Side-chain preferences of a minibinder on a helical surface of TnpV

The surface covered by the binder was a helical region in the C-terminal part of TnpV, a protein from Bacillota. It combined a largely nonpolar patch, in which a glycine sat among bulkier neighbours, with an adjacent tryptophan and several charged side chains. The binder was a helical miniprotein of 93 residues. All structures and changes in binding described here were predicted, and none was measured.

Target sequence: MPQHITDEHNGLSYTLHGDYYFPDLELPEQQPIGKWGRLHLRHLESNHPGHFQRLLLTGALNAYLHAVDEQASERFDVLMKGYAQSWGITEALKAEDPIKWVGLMNLARAEAEHNVMTEIICA

Starting binder sequence: SNDDGEDNPEDVKKIKKLLEKLGKLLKKFAKAKDDEEKDELLQQIADVVFEIYRLAKKQSAKFRAEVVKELKRLMGDSEPLQALAKVIEEALQ

Co-folded model of the target and the binder:
Amino acid sequence: MPQHITDEHNGLSYTLHGDYYFPDLELPEQQPIGKWGRLHLRHLESNHPGHFQRLLLTGALNAYLHAVDEQASERFDVLMKGYAQSWGITEALKAEDPIKWVGLMNLARAEAEHNVMTEIICA
Amino acid sequence: SNDDGEDNPEDVKKIKKLLEKLGKLLKKFAKAKDDEEKDELLQQIADVVFEIYRLAKKQSAKFRAEVVKELKRLMGDSEPLQALAKVIEEALQ
């Protein structure tokens, strides 16, 4: 008995488990896509249309974009922690010089966003 | 907060020297390729910008507006630096 079969009438595949065929009806898991994933989707459609088409046709697009989102978010957090450490963006600074704290925080966020865009999103 | 007061000539002179220094640092930043060098230059740029702010906030509203205009002109080509310039603009209003 074949391990996998396809019913051409409904287009579903079935996998043999023991003596019975079960439909492979795991709907693609819908994983969240944040701002990074949406930005990469635009880049992918415009700059890598063949890759985009393959991801779409194989049903892998959502999982791929979710992974990009996680990678970008992790990189962003690492960069923000590094800037906070090297530039002294601390609660003490916030209390002593709130304008400087806000300025440095916004500079760090914008630089981290720029780096994630160039390293991951538009690579 | 000294909107109608007179500008301090020594502070004005120092601000102009700091703006010149900022321009030189920004040219170095535009050419930097190493991430550690870029991060250090950004810190130096920020330090100069905050020194300009500390002096400028004591000056007339007219002079503070001119400082903001020059900061935006110098820093406006860089998205991260635009974010810093916007904070200074709001703080000098």

In the starting model, the binder met the target through its second and fourth helices. On helix 2, L42 and Q43 lay against target W87, while F50 and Y53 covered the target stretch from I99 to L104. On helix 4, P80, A83, L84, V87 and A91 followed the target helix from E111 back to I99. Each step tested a mutation against the working design, meaning the best sequence up to that point, which was initially the starting binder.

1. F50->N was predicted to destabilize the complex severely and was set aside. The phenylalanine, on binder helix 2, had rested against target K100, G103 and L104, whereas the asparagine variant could not be placed reliably. A short, polar amide was probably a poor cover for this mostly hydrocarbon surface, where it would shed water without finding good hydrogen-bond partners.

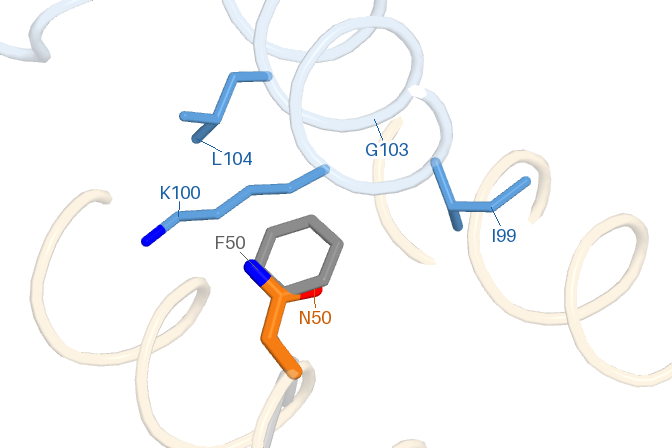
F50->N overlaid on the earlier design's pose, with the old side chain in gray, the new one in orange and target I99, K100, G103 and L104 in blue. Only one of the repeated predictions is pictured each time, with dashes for its possible hydrogen bonds; a bond that most other predictions lack is treated as absent in the text.

2. L84->F came out far behind the working design in the prediction. Leucine on binder helix 4 had sat over target G103, where the lack of a side chain lets a partner approach the backbone closely. The variant's binding geometry was uncertain, but a larger, rigid ring may have held the helices apart. Leucine was retained.

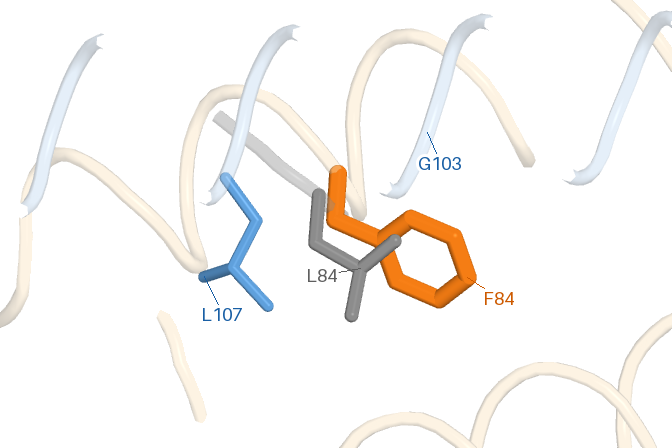
L84->F superimposed on the earlier pose, beside target G103 and L107.

3. L42->V was expected to reduce affinity sharply and was not kept. On helix 2, the leucine had touched target W87 and E111; with valine, no dependable model of the complex emerged. Valine is also hydrophobic, but it is shorter and less favourable in a helix, so lost reach or a less stable helix could have been responsible.

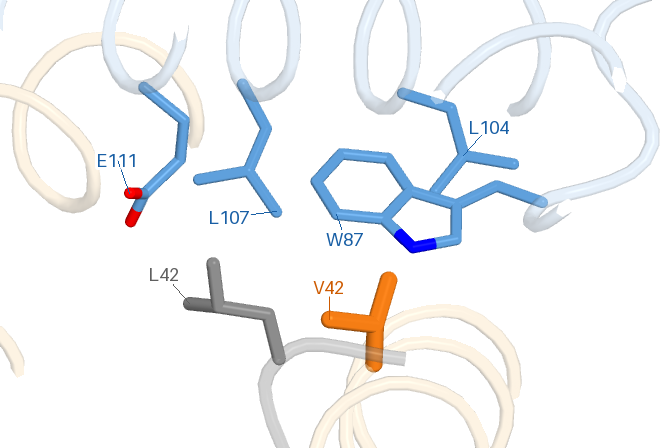
L42->V with target W87, L104, L107 and E111.

4. F50->I was predicted to be highly damaging, and phenylalanine stayed. The modelling could not establish whether isoleucine preserved any of the packing against target K100, G103 and L104. Hydrophobicity alone was apparently insufficient here. Isoleucine branches at its beta carbon, next to the backbone, and may have presented the wrong shape to the patch.

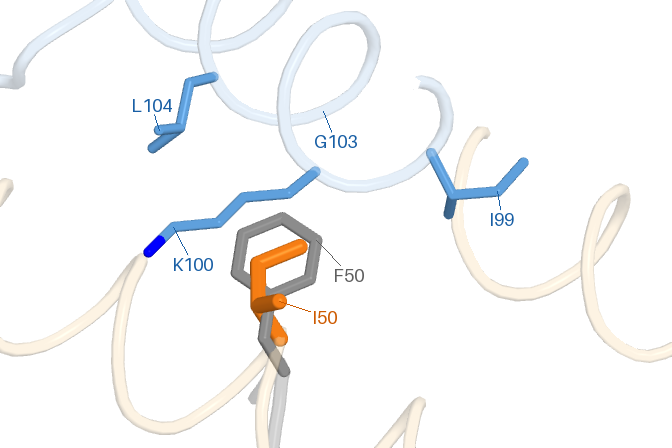
F50->I near target I99, K100, G103 and L104.

5. F50->W was expected to hurt binding badly and was discarded. Phenylalanine's defined seat on target K100, G103 and L104 gave way to an uncertain arrangement of the chains. Tryptophan preserved aromatic character, so the likelier difficulty was the bulk of its fused rings so close to the target helix.

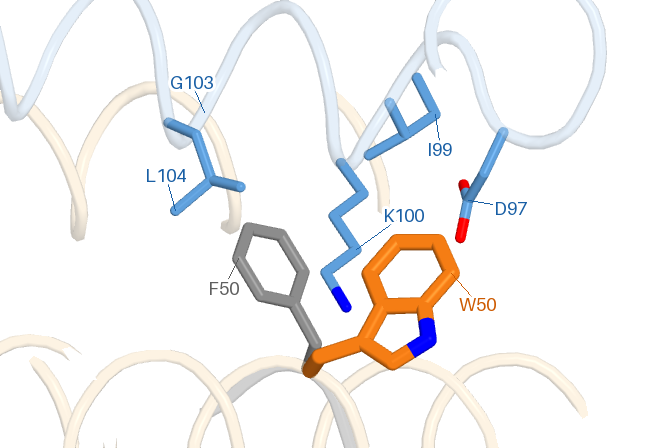
F50->W placed on the earlier pose, with target D97, I99, K100, G103 and L104.

6. With A83->M, the prediction was a much less stable complex, so alanine remained. This helix 4 residue had lain against target N106, and the methionine variant gave no trustworthy placement. A long, nonpolar side chain may have been hard to accommodate beside the polar amide, although the contacts did not establish a cause.

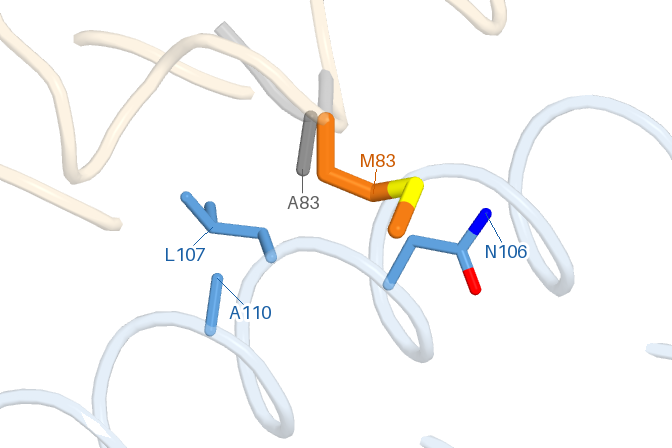
A83->M overlaid on the earlier pose, next to target N106, L107 and A110.

7. L84->Y fell far behind in the prediction and was dropped. As with phenylalanine, replacing the leucine over target G103 left the binding mode unresolved. Similar results with and without a hydroxyl suggested that the aromatic ring itself was ill suited to this close approach between helices.

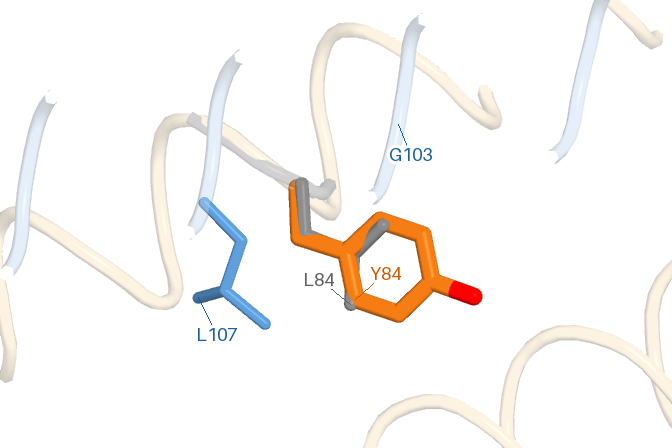
L84->Y set on the earlier pose, with target G103 and L107.

8. Y53->L was expected to lower affinity greatly and was not carried forward. Tyrosine on binder helix 2 had leaned on target I99, but no reliable contacts could be assigned to leucine. The smaller side chain may have lacked the reach or the broad, flat face needed to cover the isoleucine.

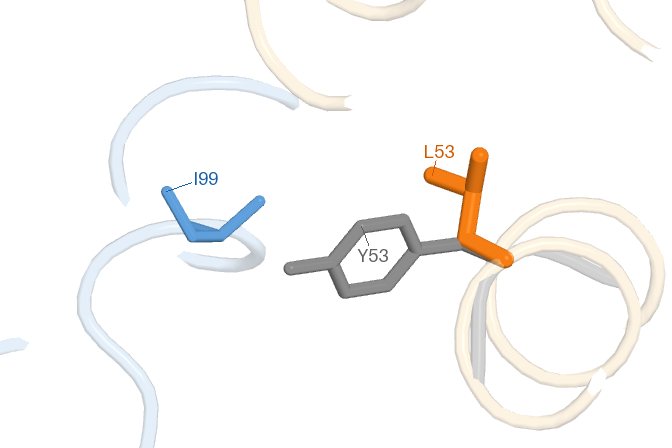
Y53->L superimposed on the earlier pose, beside target I99.

9. V87->K was predicted to be very damaging, leaving the working design unchanged. Valine on helix 4 had nestled among target V102, G103 and N106, whereas the lysine variant found no convincing position. Burying a charge without a counter-charge is costly, and lysine's length may also have crowded the site.

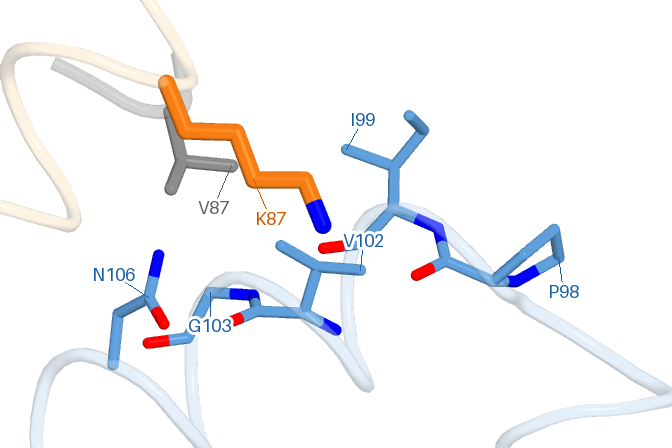
V87->K laid on the earlier pose, among target P98, I99, V102, G103 and N106.

10. K38->R was expected to enhance affinity greatly, and it entered the working design. Lysine at this helix 2 position had made no persistent contact with the target. Arginine lay against target E111 and H114 and formed a salt bridge with E111, while binder D39 gained packing against target Y83. Since the charge was unchanged, the benefit probably came from the longer reach and flat guanidinium group of arginine, which can pair with a carboxylate while resting on neighbouring side chains.

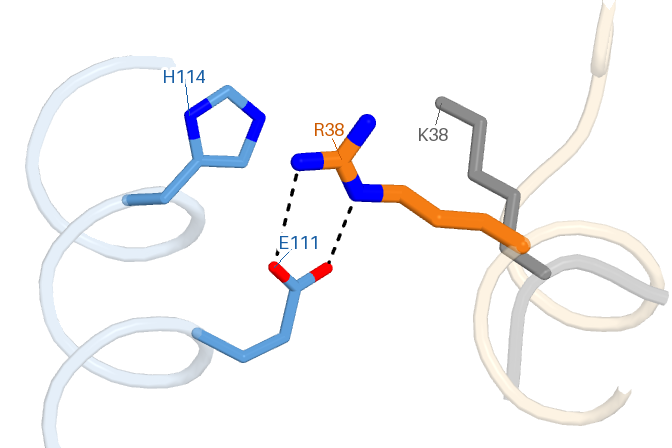
K38->R with target E111 and H114.

11. Q43->K came out ahead in the prediction and was kept alongside R38. Glutamine on helix 2 had touched target W87 and hydrogen-bonded to the backbone of target S86. Lysine kept the tryptophan contact but lost the hydrogen bond, so the contacts did not explain the gain. Its methylene chain and positive charge might have suited the electron-rich indole ring.

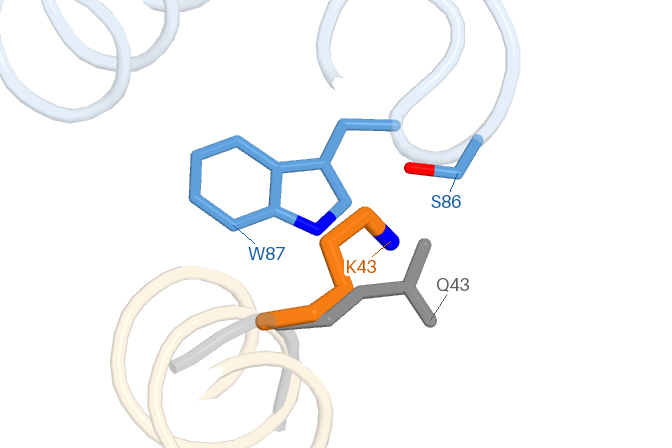
Q43->K beside target S86 and W87.

12. Y53->W was predicted to be tolerated, with no clear advantage, and tyrosine was retained. Tryptophan rested on target I99 just as tyrosine had. Together with the leucine result, obtained in an earlier background, this suggested that the position favoured a broad aromatic side chain without requiring a particular ring.

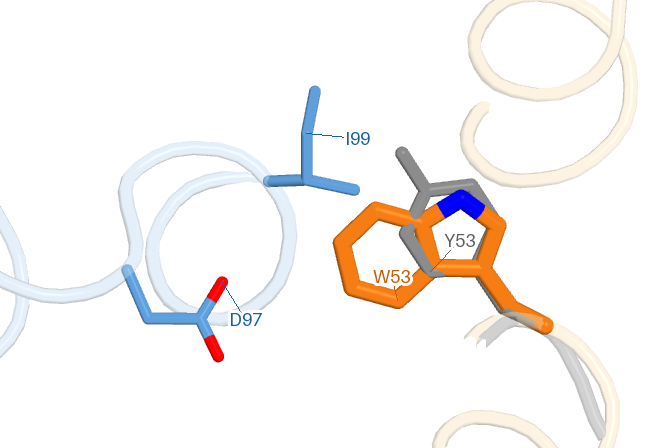
Y53->W near target D97 and I99.

13. D39->S was predicted to stabilize the complex and joined R38 and K43 in the working design. Aspartate on helix 2 had packed against and hydrogen-bonded to target Y83, but it also lay close to the negative charge of target E111. Serine instead hydrogen-bonded to target W87, including through the backbone. Relief of charge repulsion and the new bonding plausibly outweighed the loss of the Y83 contacts and of the packing between binder R38 and target E111, whose salt bridge persisted.

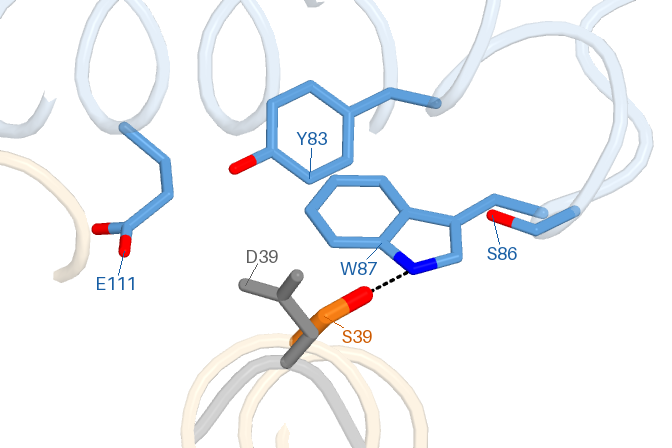
D39->S with target Y83, S86, W87 and E111.

14. E79->R left the predicted binding essentially unchanged and was not adopted. Both glutamate and arginine at this helix 4 position only grazed target A110. Indifference to a full charge reversal was consistent with a side chain at the edge of the interface, exposed mostly to solvent.

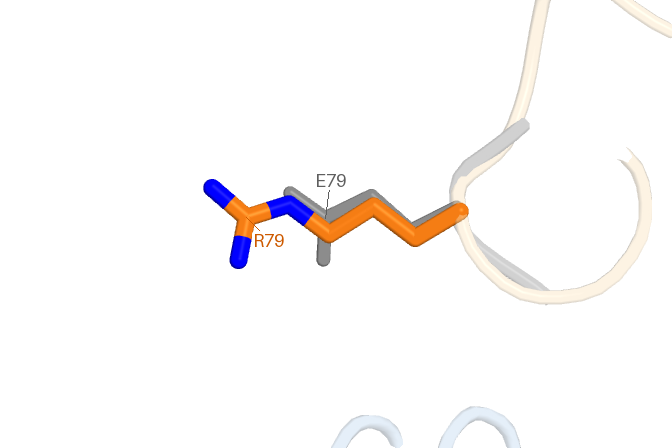
E79->R, with no target residue near enough to be drawn.

15. R38->M was expected to hurt binding severely, so arginine stayed. It had formed a salt bridge with target E111 and had both touched and hydrogen-bonded to target H114, whereas methionine made no lasting contact. Binder L42 also lost the contact it had by then made with target L107, and a new salt bridge from binder D47 to target K100 did not compensate. Neither methionine's length nor lysine's charge appeared able to stand in for the guanidinium group.

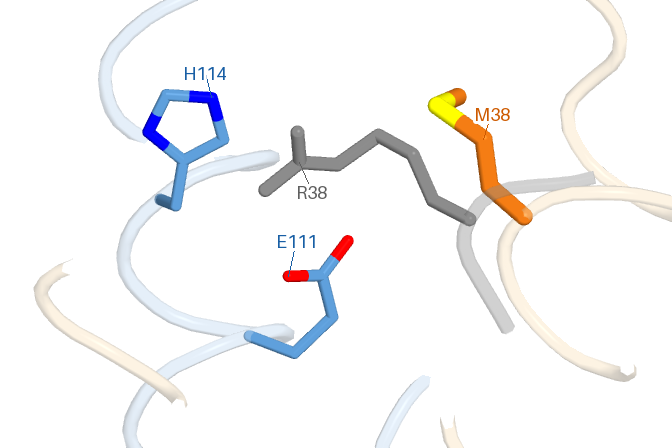
R38->M beside target E111 and H114.

16. A83->E came out level with the working design in the prediction, and alanine was kept. Glutamate preserved the contact with target N106 and extended to target A110. Size alone therefore seemed unlikely to explain the methionine result. A polar tip may have been easier to turn toward water, or the mutations adopted since then may have made the interface more forgiving.

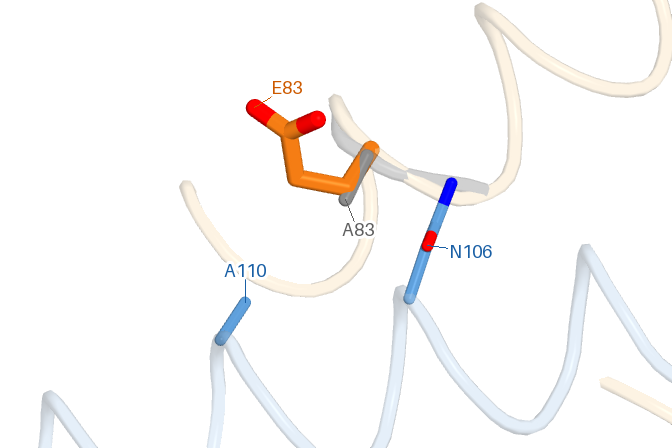
A83->E with target N106 and A110.

17. F50->L was predicted to be roughly neutral and was not taken up. Leucine still touched target K100 but no longer G103 or L104, and the backbone hydrogen bond between binder S39 and target W87 was lost. Being nonpolar, moderate in size and unbranched at the beta carbon, leucine may have avoided the difficulties of asparagine, tryptophan and isoleucine. Those had been tested in the starting binder, however, so the changed background could also have contributed.

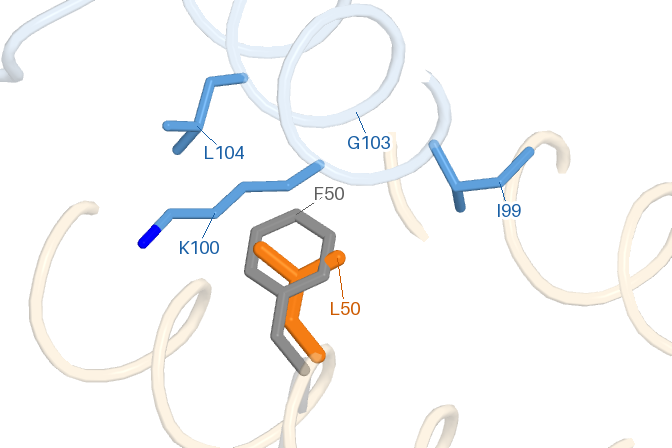
F50->L near target I99, K100, G103 and L104.

The best design overall combined K38->R, D39->S and Q43->K, all on helix 2. It came out far ahead of the starting binder in the prediction, and its interface was modelled with confidence.

Final binder sequence: SNDDGEDNPEDVKKIKKLLEKLGKLLKKFAKAKDDEERSELLKQIADVVFEIYRLAKKQSAKFRAEVVKELKRLMGDSEPLQALAKVIEEALQ

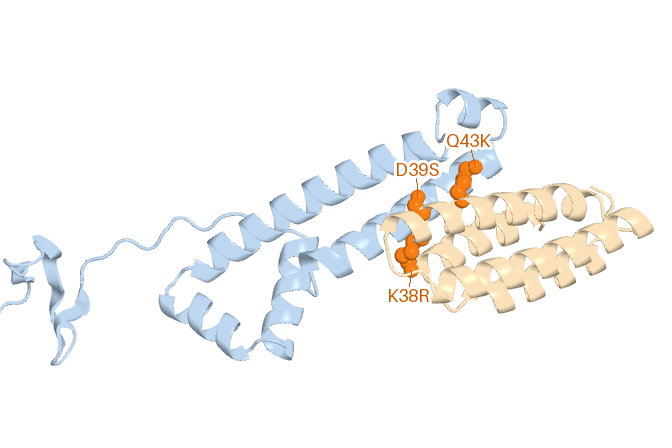
The whole final complex, with the target in pale blue, the binder in pale orange and the side chains that differ from the start as orange spheres.

Around target W87, E111 and H114, the predictions favoured a binder that combined polar pairing with hydrophobic packing. The clearest preference was for arginine at binder position 38, where it could engage target E111 and H114. Position 39 did better with a small, neutral hydrogen-bonding residue than with an acid close to E111. Against target W87, leucine was strongly preferred to valine at binder position 42, and lysine was preferred to glutamine at 43 for less evident reasons.

Along the target helix from I99 to N106, the predictions favoured closely fitted, largely nonpolar side chains on the binder: phenylalanine at 50, with leucine acceptable in the final background, an aromatic ring at 53, leucine at 84 and valine at 87. Binder position 83 accepted alanine or glutamate and position 79 either charge, while P80 and A91 contacted the target but were never varied. The choices to avoid, by these predictions, were methionine or lysine at 38, valine at 42, asparagine, isoleucine or tryptophan at 50, leucine at 53, methionine at 83 and, over target G103, an aromatic ring at 84 or a lysine at 87.